Interviewer: The target is a DUF2486 family protein from Microvirga, possibly a single domain of it: MNREQQAARVEKIVTTIAERAVSVPPDHRSAYIQDEVEKVRQAFLQTYEADEGLRACAMAFVDKMSGWIEARVHALETEAEAVGKTEADEGRTEPHS

The starting binder is a nanobody: DVQLVESGGGLVQPGGSLRLSCAASGFTISDYSMGWFRQAPGKEREFIGTISSGGGSTWYAVSEKGRFTISRDNSKNTLYLQMNSLRPEDTAVYYCARLDVDEDFIFKSYWGQGTLVTVSS

Backbone model:
């Protein structure tokens, strides 16, 4: 796995969990994120089994995951607030697929 | 600029205990995940465990469960490995590492030079 593939994989994990977590009620969100982080930890122990250096970095990623997920949740909420204010002013909120 | 210096290795009898230290410079140890590894002669480097940035969560390899404890002292910028019930198969060079994931999600690691632990009667 090259560095770009490795980075894209872990970025997608953060983004995916954050998109789900944004829909969890705020008072349950930390528990949700911790459960998802633990699932990723278990998967990565198997995924990186053959490379102790890469596996160690994957565990460091898991250590940082909740912080990165929470930052992404905040960014998603901030984007939704900004879009809501801007789109309401312009009235162009309906997609035409 | 990032430097890790392990110390505290030496000769110890089977069943004994030893505490290793890893003095960090060039960065604040609590901002990063840190890990302990070892490499016995002729073997691949083996993961022992990690401690999370800021949070104090630890994770250990199953084979080391119950005998080894990772801790840190942020005021001394130092990581520790407490080893109990030592066995001859614990003979190895022990390494600490700083384990990074950067903002582009690239994995990086920084290693010390290691400290030798010999378990022999």
């Amino acid at each position: 796995m090259n560095r770009e593939q490795q980075a894209a994989r872990v970025e997608k994990i953060v983004t995916t969990i954050a998109e789900r977590a944004v829909s969890v009620p705020p008072d349950h969100r930390s528990a949700y994120i911790q459960d998802e982080v633990e699932k990723v930890r278990q998967a990565f122990l198997q995924t990186y089994e053959a490379d102790e250096g890469l596996r160690a970095c994957a565990m460091a990623f898991v250590d940082k995951m909740s912080g990165w997920i929470e930052a992404r949740v905040h960014a998603l909420e901030t984007e939704a607030e900004a879009v809501g204010k801007t789109e309401a002013d312009e009235g162009r909120t309906e997609p035409h697929s | 600029d990032v430097q890790l210096v392990e110390s505290g290795g030496g000769l110890v009898q089977p069943g004994g205990s030893l505490r290793l230290s890893c003095a960090a410079s060039g960065f604040t140890i609590s901002d990063y995940s840190m890990g302990w590894f070892r490499q016995a002669p002729g073997k691949e480097r083996e993961f022992i465990g990690t401690i999370s940035s800021g949070g104090g969560s630890t994770w250990y390899a199953v084979s080391e469960k119950g005998r080894f404890t990772i801790s840190r002292d942020n005021s001394k910028n130092t990581l520790y490995l407490q080893m109990n019930s030592l066995r001859p198969e614990d003979t190895a060079v022990y390494y600490c590492a700083r384990l990074d994931v950067d903002e582009d999600f690239i994995f990086k690691s920084y290693w010390g030079q290691g400290t030798l632990v010999t378990v022999s009667s």

Where do they meet?

Designer: On a helical surface of the target. Numbering sequentially along each chain, the binder's CDR3 loop puts Val101, Phe105 and Phe107 against a largely nonpolar patch that includes target Val10, Phe61 and Trp68. CDR1 and CDR2 lie near target Asp63. The structures and binding effects are all model predictions, so experiments might show something different.

Interviewer: What happens on changing serine 53 to arginine, in CDR2?

Designer: It comes out far ahead in the prediction. Serine only grazes target Lys64. Arginine rests against target Asp63 and Lys64, forming a salt bridge and a backbone hydrogen bond with Asp63. Binder Asp100 also gains a salt bridge to target Lys64, though binder Ser52 and Trp59 lose some packing. The paired charges probably explain the gain, and Arg53 is carried forward.

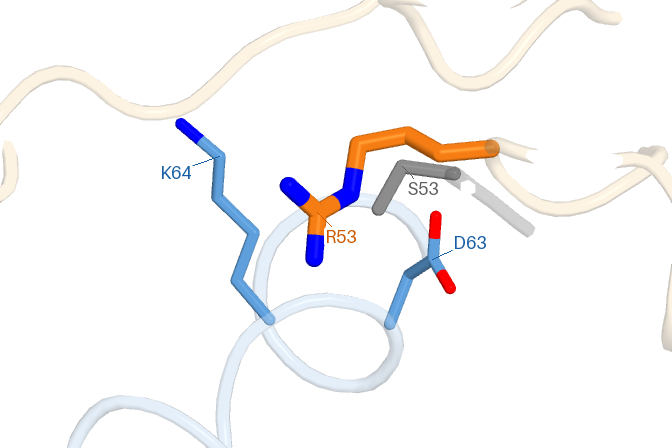
Serine 53 to arginine beside target Asp63 and Lys64, with the old side chain gray, the new one orange and target residues blue. Throughout, dashed lines are the polar contacts of just the one model drawn; some don't hold up in repeat predictions, and the text doesn't count them.

Interviewer: And isoleucine 106 to serine, in CDR3?

Designer: That variant is far inferior to the best design so far by the score. Isoleucine leans on target Arg3, and with serine the binder has no reliable placement. A small polar group may be unable to replace that packing.

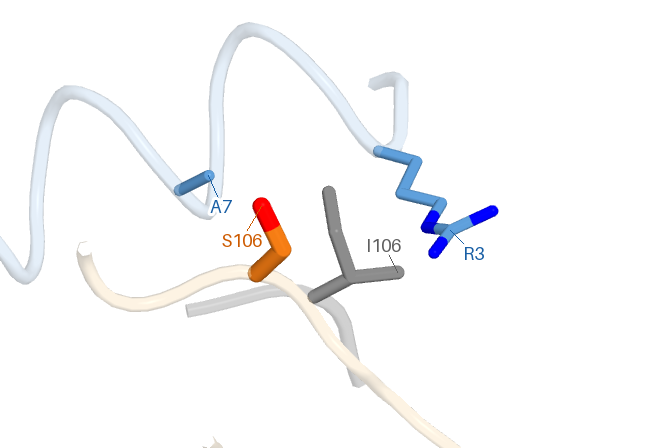
Isoleucine 106 to serine, with target Arg3 and Ala7.

Interviewer: What about arginine 53 to tyrosine?

Designer: It is expected to reduce affinity sharply. Tyrosine still touches target Lys64 but gives up the interactions with Asp63. Binder Trp59 regains contact with target Leu45, apparently too little to offset a lost salt bridge.

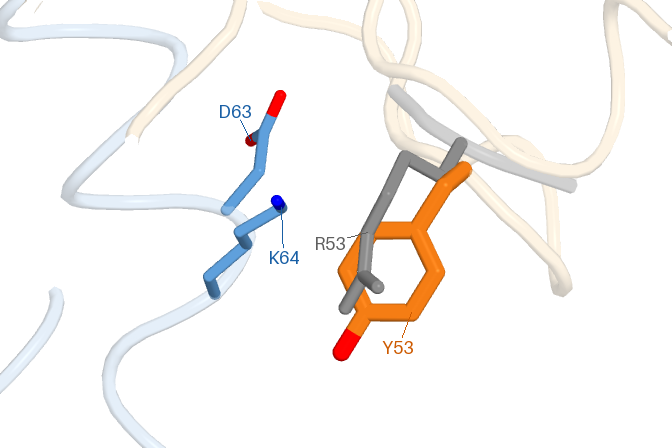
Arginine 53 to tyrosine, with target Asp63 and Lys64.

Interviewer: How does valine 101 to aspartate fare in CDR3?

Designer: It falls far behind in the prediction. Valine nestles against target Ala60, Phe61 and Trp68, with a backbone hydrogen bond to Lys64. The aspartate variant cannot be placed with confidence, plausibly because burying a charge among nonpolar groups is costly.

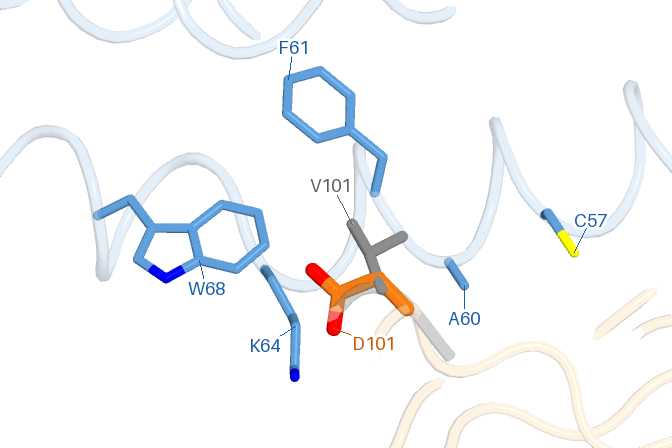
Valine 101 to aspartate, overlaid on the earlier design's pose, with target Ala60, Phe61, Lys64 and Trp68.

Interviewer: And arginine 53 to tryptophan?

Designer: By the score, it is much inferior. No dependable complex emerges, so the new contacts are unknown. Tryptophan is bulky and neutral, and could not reproduce arginine's salt bridge to target Asp63.

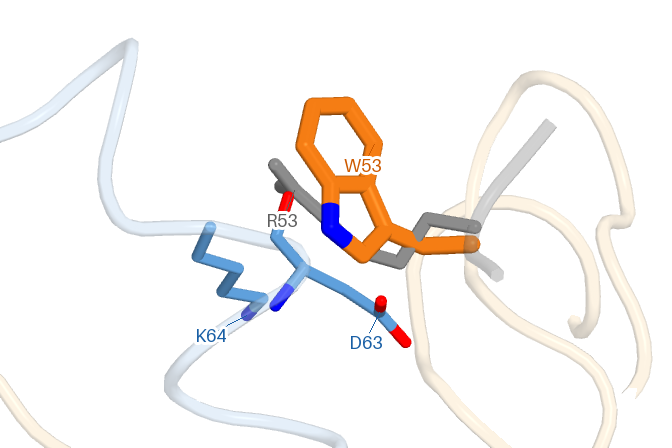
Arginine 53 to tryptophan, with target Asp63 and Lys64.

Interviewer: What does phenylalanine 107 to tyrosine do in CDR3?

Designer: A large reduction in affinity is expected. The phenylalanine ring sits among target Gln6, Val10, Leu54, Cys57, Ala58 and Phe61. Tyrosine adds only a hydroxyl, yet the binding arrangement becomes uncertain. This mostly nonpolar pocket may lack the room or a hydrogen-bond partner for it.

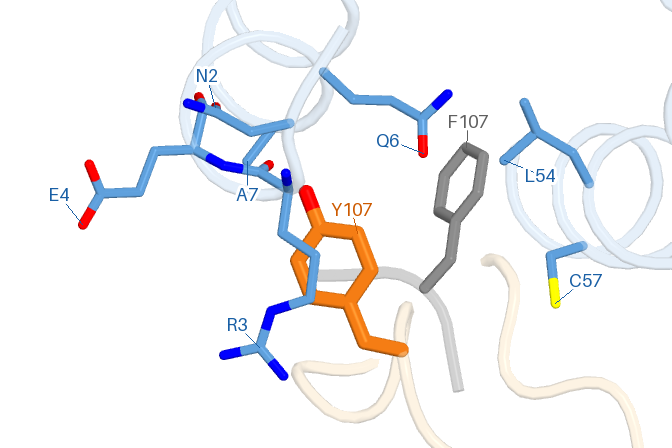
Phenylalanine 107 to tyrosine, overlaid on the earlier design's pose, with target residues including Gln6, Leu54 and Cys57.

Interviewer: What about threonine 50 to glutamine, in CDR2?

Designer: This is expected to enhance affinity greatly. Threonine hardly reaches target Met59, whereas glutamine lies against target Ala56 and hydrogen bonds to its backbone. The longer side chain seems to bring an amide within reach of a partner. Binder Ile106 also picks up target Ala7. In exchange, binder Ser33 loses its hydrogen bond to target Asp63, and binder Trp59 and Val101 lose contact with target Arg41 and Ala60, respectively. The best design so far now carries Gln50 and Arg53.

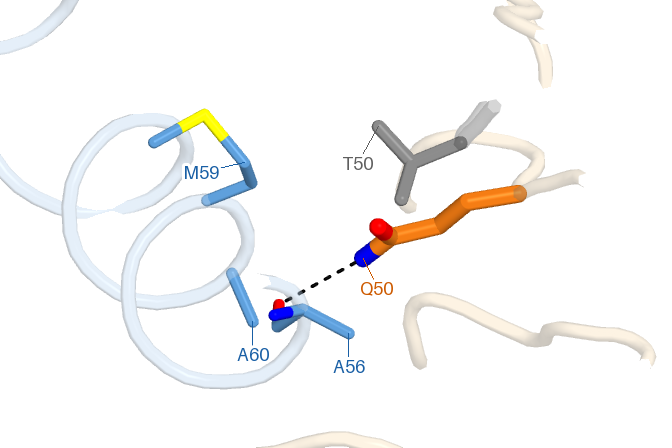
Threonine 50 to glutamine, with target Ala56, Met59 and Ala60.

Interviewer: And serine 33 to valine, in CDR1?

Designer: The prediction puts it far behind. Serine touches target Ala60, and valine adds Asp63, while binder Phe105 and Phe107 gain backbone hydrogen bonds to target Gln6. However, binder Gln50 loses both its hydrogen bond and its packing with target Ala56, which may outweigh the additions.

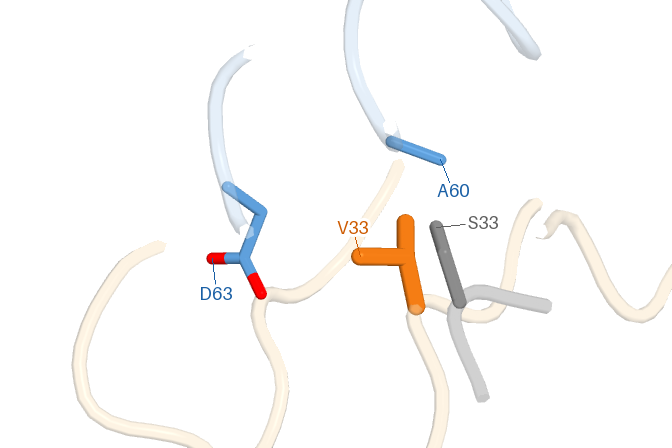
Serine 33 to valine, with target Ala60 and Asp63.

Interviewer: How about serine 33 to asparagine?

Designer: That is also far inferior by the score. Asparagine keeps target Ala60 and adds packing and a hydrogen bond with Asp63. But binder Phe47, in the framework, loses its backbone hydrogen bond to target Glu52, and binder Gln50 loses its packing against target Ala56. Both variants suggest that a larger residue here unsettles other contacts.

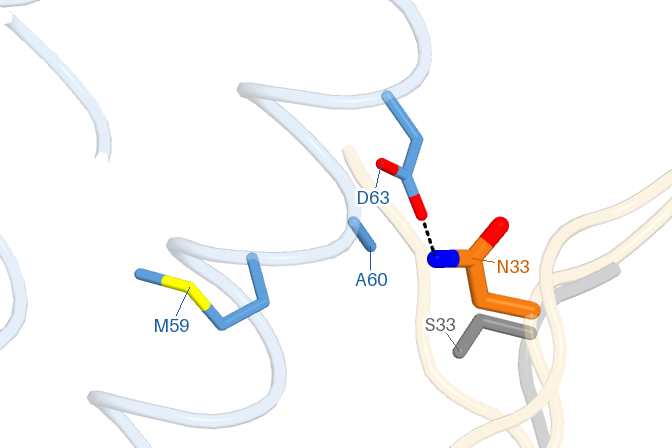
Serine 33 to asparagine, with target Met59, Ala60 and Asp63.

Interviewer: What comes of isoleucine 106 to glutamate?

Designer: Predicted affinity drops steeply. Isoleucine now contacts target Arg3 and Ala7, and glutamate leaves no convincing docked structure, although it could in principle pair with that arginine. Together with the serine variant, this suggests the position needs nonpolar packing.

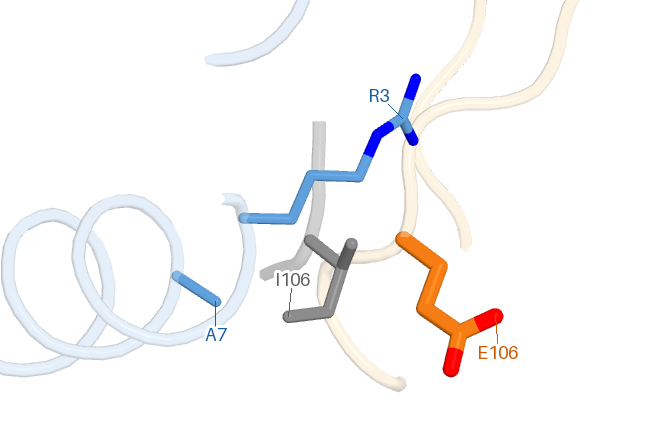
Isoleucine 106 to glutamate, with target Arg3 and Ala7.

Interviewer: And phenylalanine 105 to histidine, in CDR3?

Designer: It comes out a long way behind in the prediction. Phenylalanine spans target Ala7, Val10, Glu11, Phe61 and Trp68. With histidine the binder's position is unresolved, perhaps because a smaller, more polar ring covers that surface poorly.

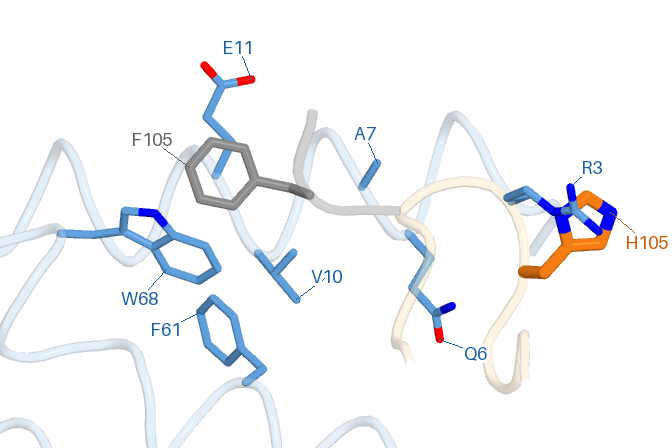
Phenylalanine 105 to histidine, overlaid on the earlier design's pose, with target Ala7, Val10, Glu11, Phe61 and Trp68.

Interviewer: What about lysine 108 to serine, in the same loop?

Designer: The variant is much inferior by the score. Either residue only brushes target Cys57, and binder Ile106 loses touch with target Ala7. The contacts do not really explain so large a drop.

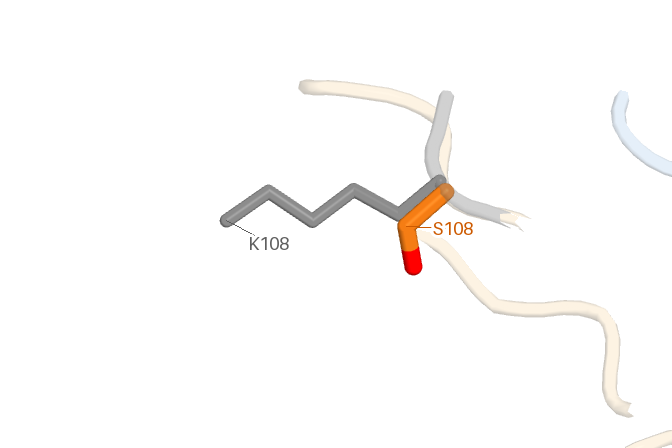
Lysine 108 to serine, with no target residue near enough to draw.

Interviewer: How does valine 101 to phenylalanine do?

Designer: It is expected to reduce affinity greatly. Valine fits against target Phe61 and Trp68 and makes a backbone hydrogen bond to Lys64, while phenylalanine yields no trustworthy complex. The ring is probably too big, so size seems to matter here as well as the polarity implicated by aspartate.

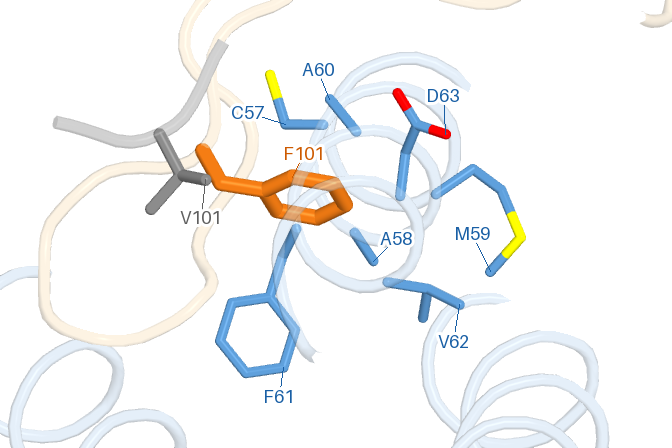
Valine 101 to phenylalanine, overlaid on the earlier design's pose, with target Cys57 through Asp63.

Interviewer: And arginine 53 to lysine?

Designer: It finishes far behind in the prediction. Lysine touches target Asp63 and makes a backbone hydrogen bond with it, and binder Val101 regains target Ala60. Missing are the salt bridge and the contact with target Lys64. Positive charge alone appears insufficient: arginine's reach and broad guanidinium group may be what engage the carboxylate.

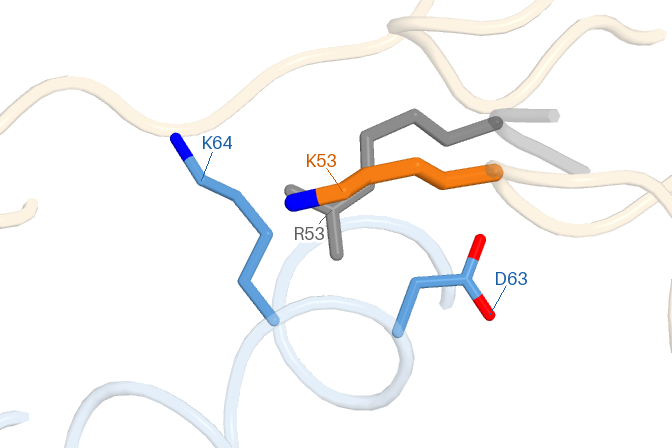
Arginine 53 to lysine, with target Asp63 and Lys64.

Interviewer: What about phenylalanine 105 to arginine?

Designer: By the score it is far inferior, and the binder cannot be positioned reliably. Target Glu11 offers an opposite charge, but the ring's other neighbors, Ala7, Val10, Phe61 and Trp68, are nonpolar. As with histidine, lost hydrophobic packing is the likely cost.

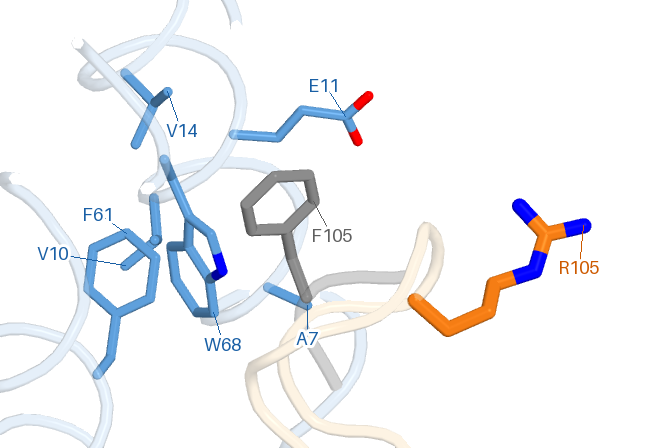
Phenylalanine 105 to arginine, with target Ala7, Val10, Glu11, Val14, Phe61 and Trp68.

Interviewer: And glutamine 50 to phenylalanine?

Designer: Affinity is expected to fall sharply. The ring lies on target Met59 and Ala60, giving up glutamine's packing and hydrogen bond at Ala56. Binder Ser33 and Arg53 gain hydrogen bonds to target Asp63, and binder Phe47 meets target Ala56, but Phe47's backbone hydrogen bond and binder Phe37's packing with target Glu52 both go. Like threonine, phenylalanine seems unable to supply a polar link to the target backbone.

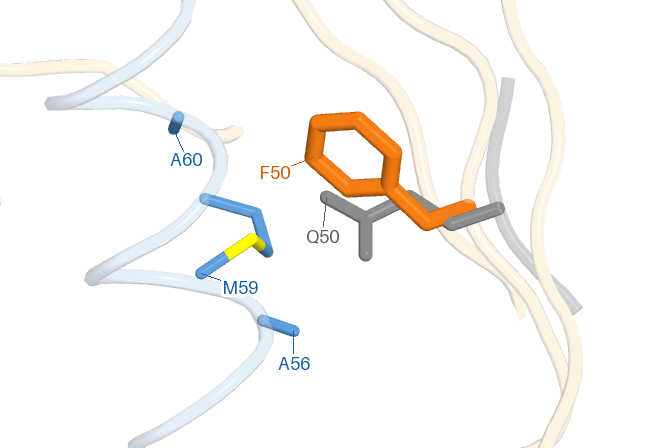
Glutamine 50 to phenylalanine, with target Ala56, Met59 and Ala60.

Interviewer: Which design is best overall?

Designer: The one combining serine 53 to arginine with threonine 50 to glutamine, far ahead of the start in the prediction: DVQLVESGGGLVQPGGSLRLSCAASGFTISDYSMGWFRQAPGKEREFIGQISRGGGSTWYAVSEKGRFTISRDNSKNTLYLQMNSLRPEDTAVYYCARLDVDEDFIFKSYWGQGTLVTVSS

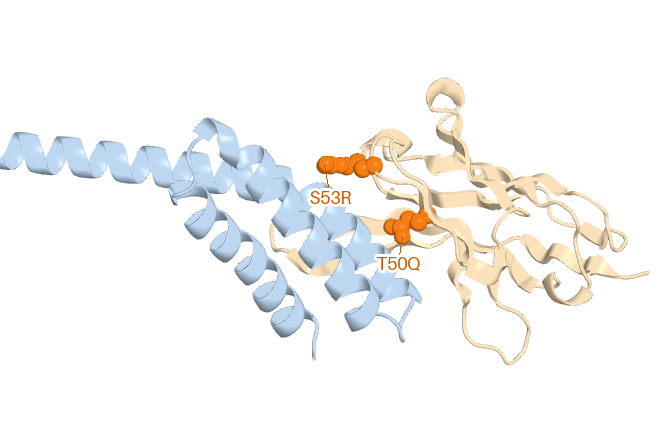
The whole final complex, with the target pale blue, the binder pale orange and side chains that differ from the start as orange spheres.

Interviewer: So what does this target want from a binder?

Designer: The predictions favor a nonpolar CDR3 face over target Val10, Phe61, Trp68 and their neighbors: compact valine at 101, phenylalanine at 105 and 107, and isoleucine at 106. In CDR2 they favor specific polar contacts, with Gln50 reaching the backbone of target Ala56 and Arg53 pairing with target Asp63. They also prefer the binder's small Ser33 and, for unclear reasons, its Lys108.

They disfavor adding polarity or charge to that CDR3 face, enlarging binder positions 33 or 101, putting aromatic rings at 50 or 53, and treating lysine as a substitute for Arg53.